# Editing a nanobody against a Raineyella MarR regulator

The target is a MarR-family DNA-binding transcriptional regulator from Raineyella.

Target sequence: MIEQQSRPIGYWAKHLDTLINRAFEQALQDDDVTRRQWQVLSTLSWGGRSAESLHETLDAFRCDEGDSLDAAIKALEQRGWLVARDGILALTTAGETACEDLRQDVDKVRADMSRGISPEDFRIAVDTLQAMCDNLSPAHKD

Starting nanobody, numbered sequentially along the chain: DVQLQESGGGLVQAGGSLRLSCAASGSSLHILDVGWWRQAPGKEREFVARIEIFGFELLADSVKGRFTISIDSAENTLALQMNRLKPEDTAVYYCFARGTRSYWGQGTQVTVSS

Co-folded model of the target and the binder:
Amino acid sequence: MIEQQSRPIGYWAKHLDTLINRAFEQALQDDDVTRRQWQVLSTLSWGGRSAESLHETLDAFRCDEGDSLDAAIKALEQRGWLVARDGILALTTAGETACEDLRQDVDKVRADMSRGISPEDFRIAVDTLQAMCDNLSPAHKD
Amino acid sequence: DVQLQESGGGLVQAGGSLRLSCAASGSSLHILDVGWWRQAPGKEREFVARIEIFGFELLADSVKGRFTISIDSAENTLALQMNRLKPEDTAVYYCFARGTRSYWGQGTQVTVSS
């Protein structure tokens, strides 16, 4: 058995982020849904919102590459997955079903990532990563 | 299996604050999608706030700026800090978690008097 080479924390942080993003994007591609479209679906699955509120919420998650939020809304409307009524955007029944199907694929990614990891070990890992981020934050000095 | 138990509900005057807690066992809340829903008498269950493992915090428009959702890592509890409460916030509040399946708590009553 070849001994596993130890790698530094920066390698693992970047590698894990890459693998999570890849797995998530693959789940979306199975249903021909863009990342921007998923952001809209996921947000509206928790309840209808004005277009203004949706923009305010999702502009904080801006990806420099991808379709615009307006283009994503239009595409989902054309698919019959959302409607606009009285200034409120909301999912249709078909949109809710599509969102749940996609969320089930996300459930598989979660399960795969956490397999063989105890709840306590996972908690410790998250807490440690958060502490490292806090230590490096310019606005946070303990 | 995950089990959820809410606490912290009660009676409060309008403008007041309450802090709800949801103790989880069987899994770390950090690996789950977690949130709060509420249901007023005669109304459909309504989304309040959530934290998703591959996403970020989201609050319902009706509570944005007044409520804060968080995880207490040491206690493995999901918290909902509710400030500037209004009579319209009166409801049974349910803790929710999703892993390989969905889990719900039993609910805790919040009553906001005028």

All structures and outcomes here are computed predictions, with no experiment behind them.

1. L59P, in CDR2, gives a poorer predicted binder than the starting sequence. The backbone of Leu59 hydrogen-bonds to the target's Arg49, whereas proline only grazes that residue. Proline restricts the backbone and has no amide hydrogen, either of which could cost the bond. Leu59 stays.

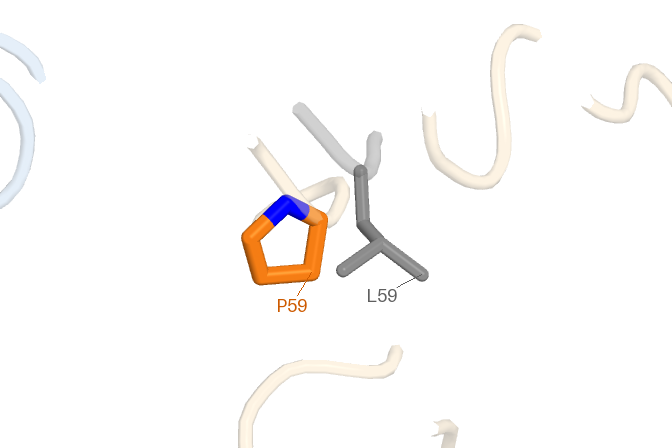
L59P is shown with the old side chain gray and the new one orange; target residues, blue in close-ups, are too distant to appear here. The close-ups each come from a single predicted structure, whose polar contacts are dashed; a bond that most other predictions lack is treated as absent in the text.

2. L58E, also in CDR2, makes a better predicted binder and becomes the parent sequence. The binder's Leu58 rests against the target's Thr43 and Trp46. Glutamate instead forms a salt bridge with target Arg49 and both touches and hydrogen-bonds to Thr57. Nearby, binder Arg50 picks up target Thr43, while binder Glu52 and Asp61 lose salt bridges. The new polar pairings appear to outweigh those losses.

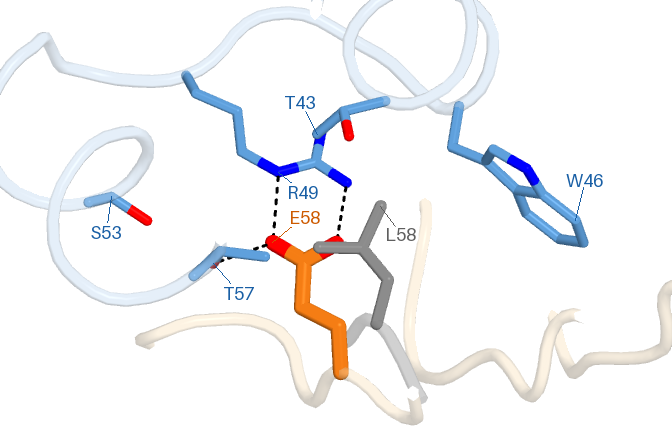
L58E is shown with target Thr43, Trp46, Arg49, Ser53 and Thr57.

3. With R98N in CDR3, the variant is a far poorer predicted binder. Arg98 hydrogen-bonds to the target's Ser45 and lies against Trp46 and Arg103. Asparagine keeps only the Arg103 contact, and binder Phe54 also loses some packing. Arginine's reach seems to be worth the cost of sitting near another positive charge, and it stays.

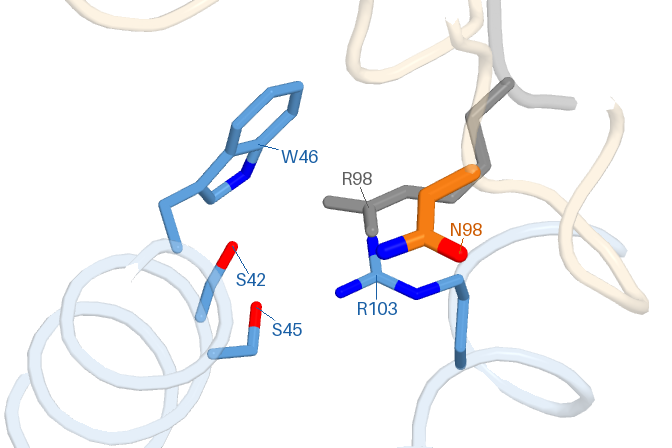
R98N is shown with target Ser42, Ser45, Trp46 and Arg103.

4. F96G, in CDR3, yields a much poorer predicted binder and is dropped. Phe96 sits against the target's Trp46, and with glycine there the nanobody cannot be placed reliably on the target. Losing the ring probably removes support for the tryptophan and may loosen the loop.

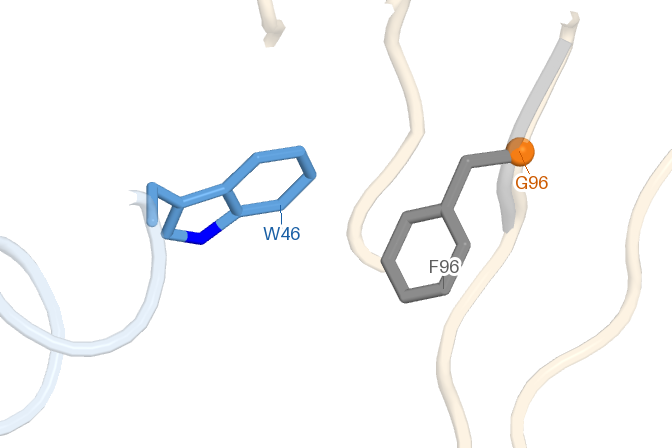
F96G is overlaid on the parent's pose beside target Trp46.

5. I31L, in CDR1, leaves predicted binding about the same, so the parent sequence stands. Both residues make a backbone hydrogen bond to the target's Arg110, but leucine lacks isoleucine's contact with Phe122. That particular contact seems to contribute little.

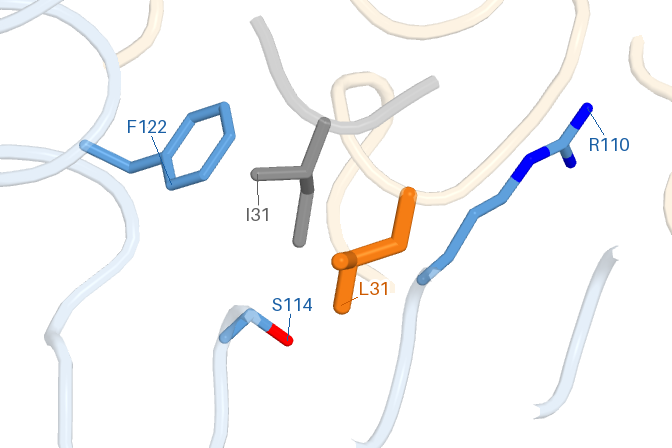
I31L is shown with target Arg110, Ser114 and Phe122.

6. The CDR1 edit G35L produces a far poorer predicted binder and is discarded. Gly35 just brushes the target's Trp46, and the leucine variant has no dependable modelled complex. A bulky side chain may take up room that the tryptophan needs.

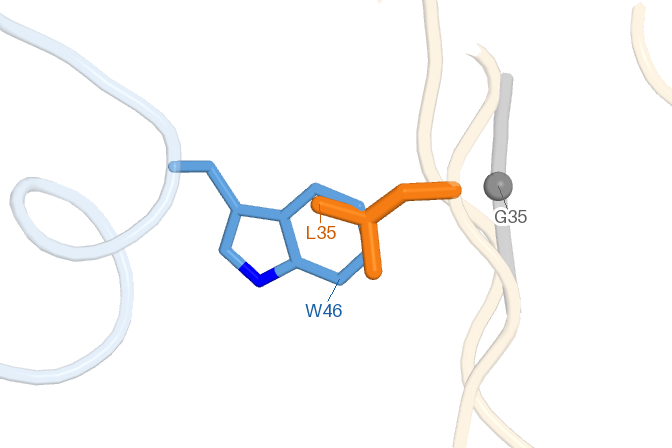
G35L is overlaid on the parent's pose next to target Trp46.

7. D33R, in CDR1, is a much poorer predicted binder than the parent sequence. Asp33 forms a salt bridge with the target's Arg110, and after the charge reversal the binding arrangement becomes uncertain. Replacing a small acid with a long, positive side chain plausibly brings both repulsion and crowding. Asp33 stays.

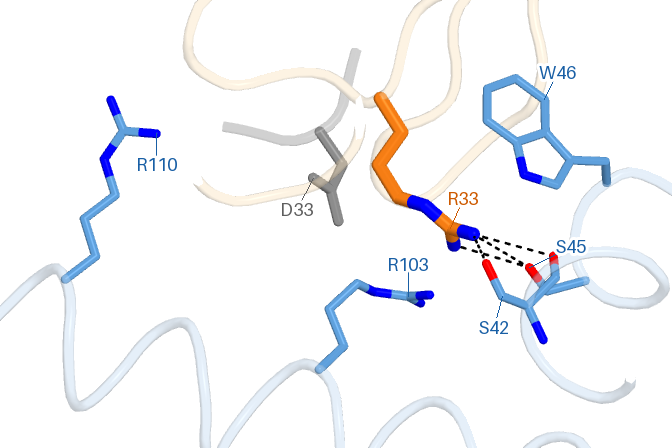
D33R is shown with target Ser42, Ser45, Trp46, Arg103 and Arg110.

8. G35S, in CDR1, gives a far poorer predicted binder. Serine makes fuller contact with the target's Trp46 than glycine does, while binder Arg50 shifts its contacts and binder Phe47 loses target Arg49. These changes do not clearly explain so large a drop. Together with the leucine result, it suggests that even a small side chain is unwelcome here, and Gly35 remains.

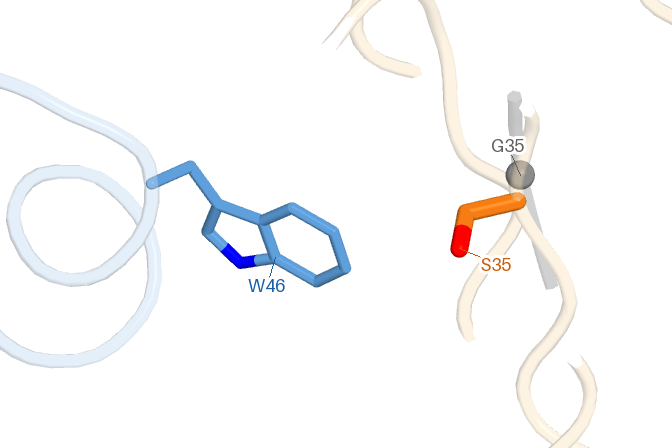
G35S is shown beside target Trp46.

9. H30Q+R98Q, spanning CDR1 and CDR3, makes a poorer predicted binder, and neither edit is kept. His30 touches the target's Phe122 and Val126, but Gln30 reaches only Val126. Gln98, like asparagine before it, keeps target Arg103 and loses Ser45 and Trp46. Both edits shed contacts, so the decline cannot be assigned to either alone.

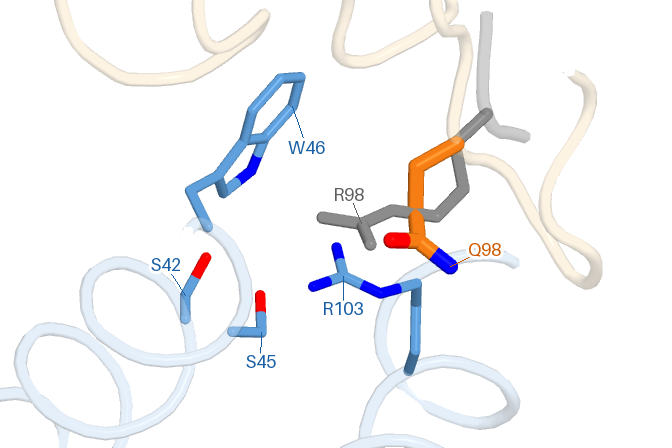
R98Q is shown with target Ser42, Ser45, Trp46 and Arg103.

10. D33G+E52Y, in CDR1 and CDR2, results in a much poorer predicted binder and is set aside. In the parent sequence, Asp33 pairs with the target's Arg110, and Glu52 hydrogen-bonds to the target's Ser42 and Trp46. The variant settles into no trustworthy arrangement. The loss of either acid, or the bulk of tyrosine, could be responsible.

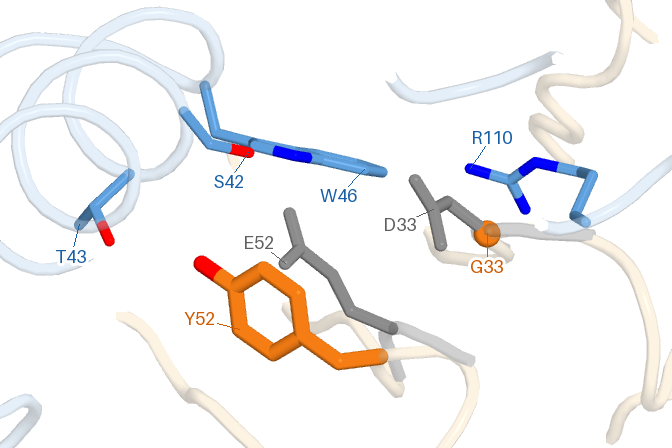
D33G+E52Y is overlaid on the parent's pose with target Ser42, Thr43, Trp46 and Arg110.

11. H30L+I31M, both in CDR1, gives a better predicted binder and becomes the parent sequence, carrying L58E along. Leu30 keeps histidine's contacts with the target's Phe122 and Val126 and adds Arg123. Met31 preserves the backbone hydrogen bond to target Arg110 and the contact with Phe122. Nonpolar side chains plausibly suit this largely greasy stretch of helix, though the two edits' shares cannot be separated.

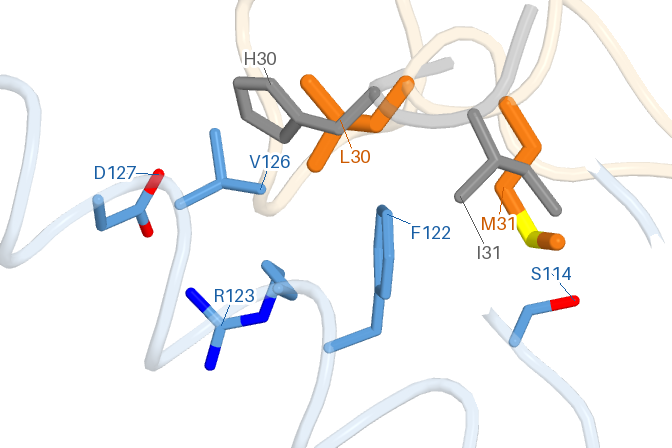
H30L+I31M is shown with target Ser114, Phe122, Arg123, Val126 and Asp127.

12. With F54L in CDR2, the nanobody is a poorer predicted binder. Phe54 nestles among the target's Ile20, Phe24, Val109, Arg110 and Met113, and makes a backbone hydrogen bond to Arg35. Leucine retains only Phe24. It is hydrophobic too, but apparently too small to fill this pocket, so Phe54 stays.

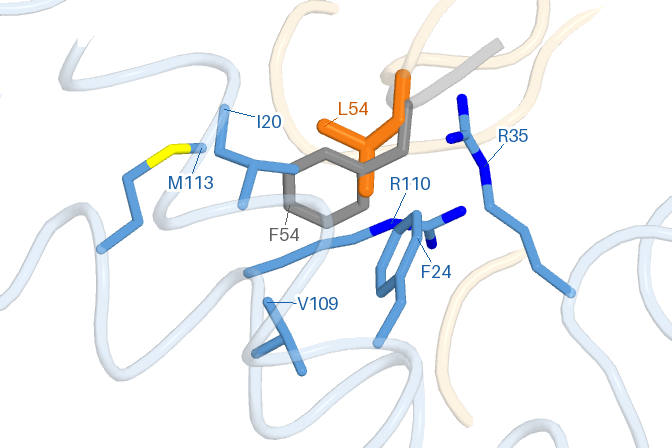
F54L is shown with target Ile20, Phe24, Arg35, Val109, Arg110 and Met113.

13. D33V+I53L, in CDR1 and CDR2, is a far poorer predicted binder and is dropped. Val33 touches the target's Trp46 but gives up the salt bridge to Arg110, while Leu53 leans on target Arg110 as isoleucine does. Binder Glu52 and Phe54 also lose hydrogen bonds. Neither edit is isolated, but the steep decline whenever Asp33 is replaced points toward the missing acid.

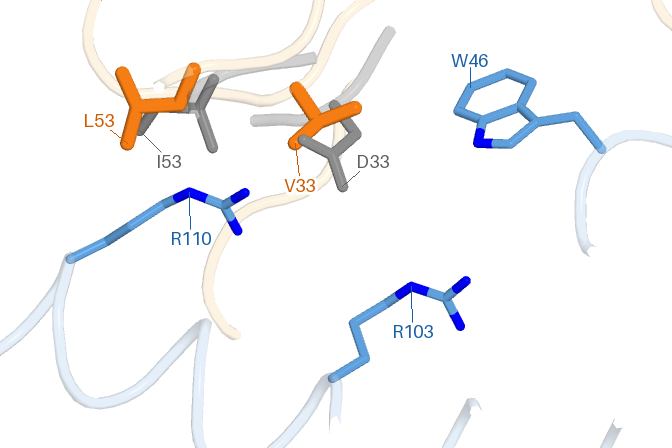
D33V+I53L is shown with target Trp46, Arg103 and Arg110.

14. F56G+T100R, in CDR2 and CDR3, is about as good a predicted binder as the parent sequence, which stays unchanged. Phe56 contacts the target's Thr57, Leu58 and Phe61, while glycine only skims Phe61. Thr100's hydrogen bond to target Asp107 gives way to a backbone hydrogen bond with Arg100. Either the ring is dispensable or the two edits offset each other.

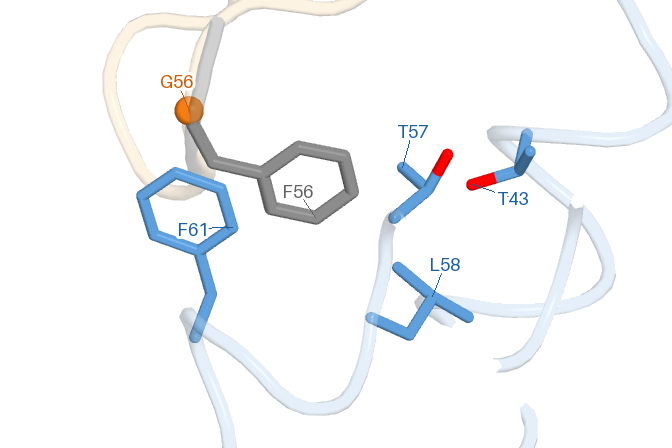
F56G is shown with target Thr43, Thr57, Leu58 and Phe61.

15. F56P, in CDR2, makes a better predicted binder and joins the parent sequence. Proline keeps phenylalanine's contacts with the target's Thr57 and Phe61 but loses target Leu58, so contacts alone do not explain the gain. Proline may hold the loop in a favorable shape while still offering a small nonpolar surface, which glycine would not do.

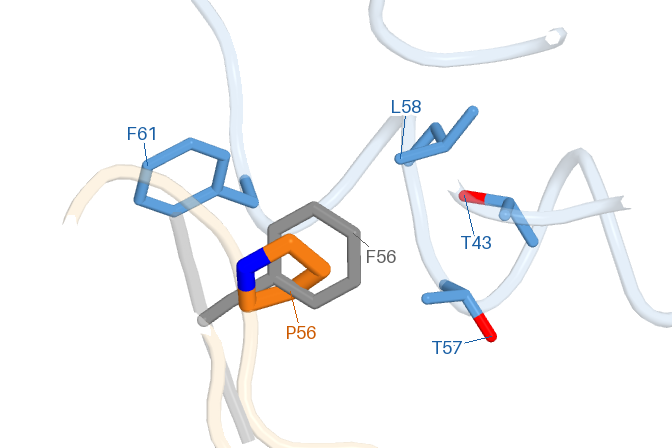
F56P is shown with target Thr43, Thr57, Leu58 and Phe61.

16. R50Y, in CDR2, leaves predicted binding essentially unchanged and is not kept. Arg50 hydrogen-bonds to the target's Thr43 and lies against Thr43 and Trp46, but sits near the like-charged Arg49. Tyrosine keeps only the Trp46 contact. Relief from repulsion may balance the loss of Thr43.

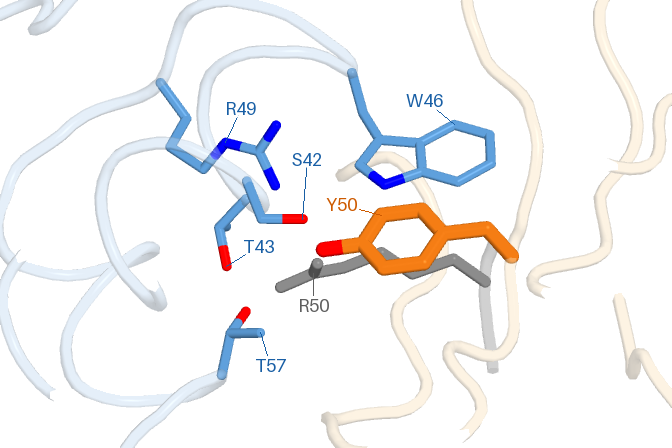
R50Y is shown with target Ser42, Thr43, Trp46, Arg49 and Thr57.

The best design carries H30L+I31M+F56P+L58E. It is a far better predicted binder than the starting nanobody, and its interface is modelled with confidence.

Final sequence: DVQLQESGGGLVQAGGSLRLSCAASGSSLLMLDVGWWRQAPGKEREFVARIEIFGPEELADSVKGRFTISIDSAENTLALQMNRLKPEDTAVYYCFARGTRSYWGQGTQVTVSS

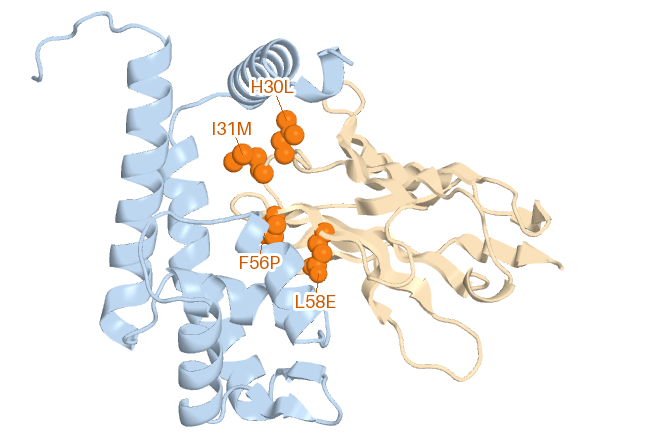
The final complex has the target in pale blue and the binder in pale orange, with side chains that differ from the start as orange spheres.

The predictions favor a binder that surrounds the target's Trp46 without crowding it. Binder Trp37, Phe47, Arg50, Phe96 and Arg98 supply the packing, Glu52 adds hydrogen bonds, and Gly35 appears to leave the necessary space. Position 98 does best with arginine's long reach, while position 50 also accepts tyrosine.

On the target's hydrophobic patches, they favor a large aromatic at binder position 54, nonpolar residues at 30 and 31, and a compact proline at 56. Acids suit the target's arginines: binder Glu58 pairs with Arg49, and binder Asp33 looks worth keeping, although its earlier salt bridge to Arg110 is not among the final model's contacts.

The predictions argue against adding a side chain at binder position 35, replacing Asp33, shrinking Phe54, Phe96 or Arg98, and putting proline at 59, where the backbone makes a hydrogen bond in the starting model.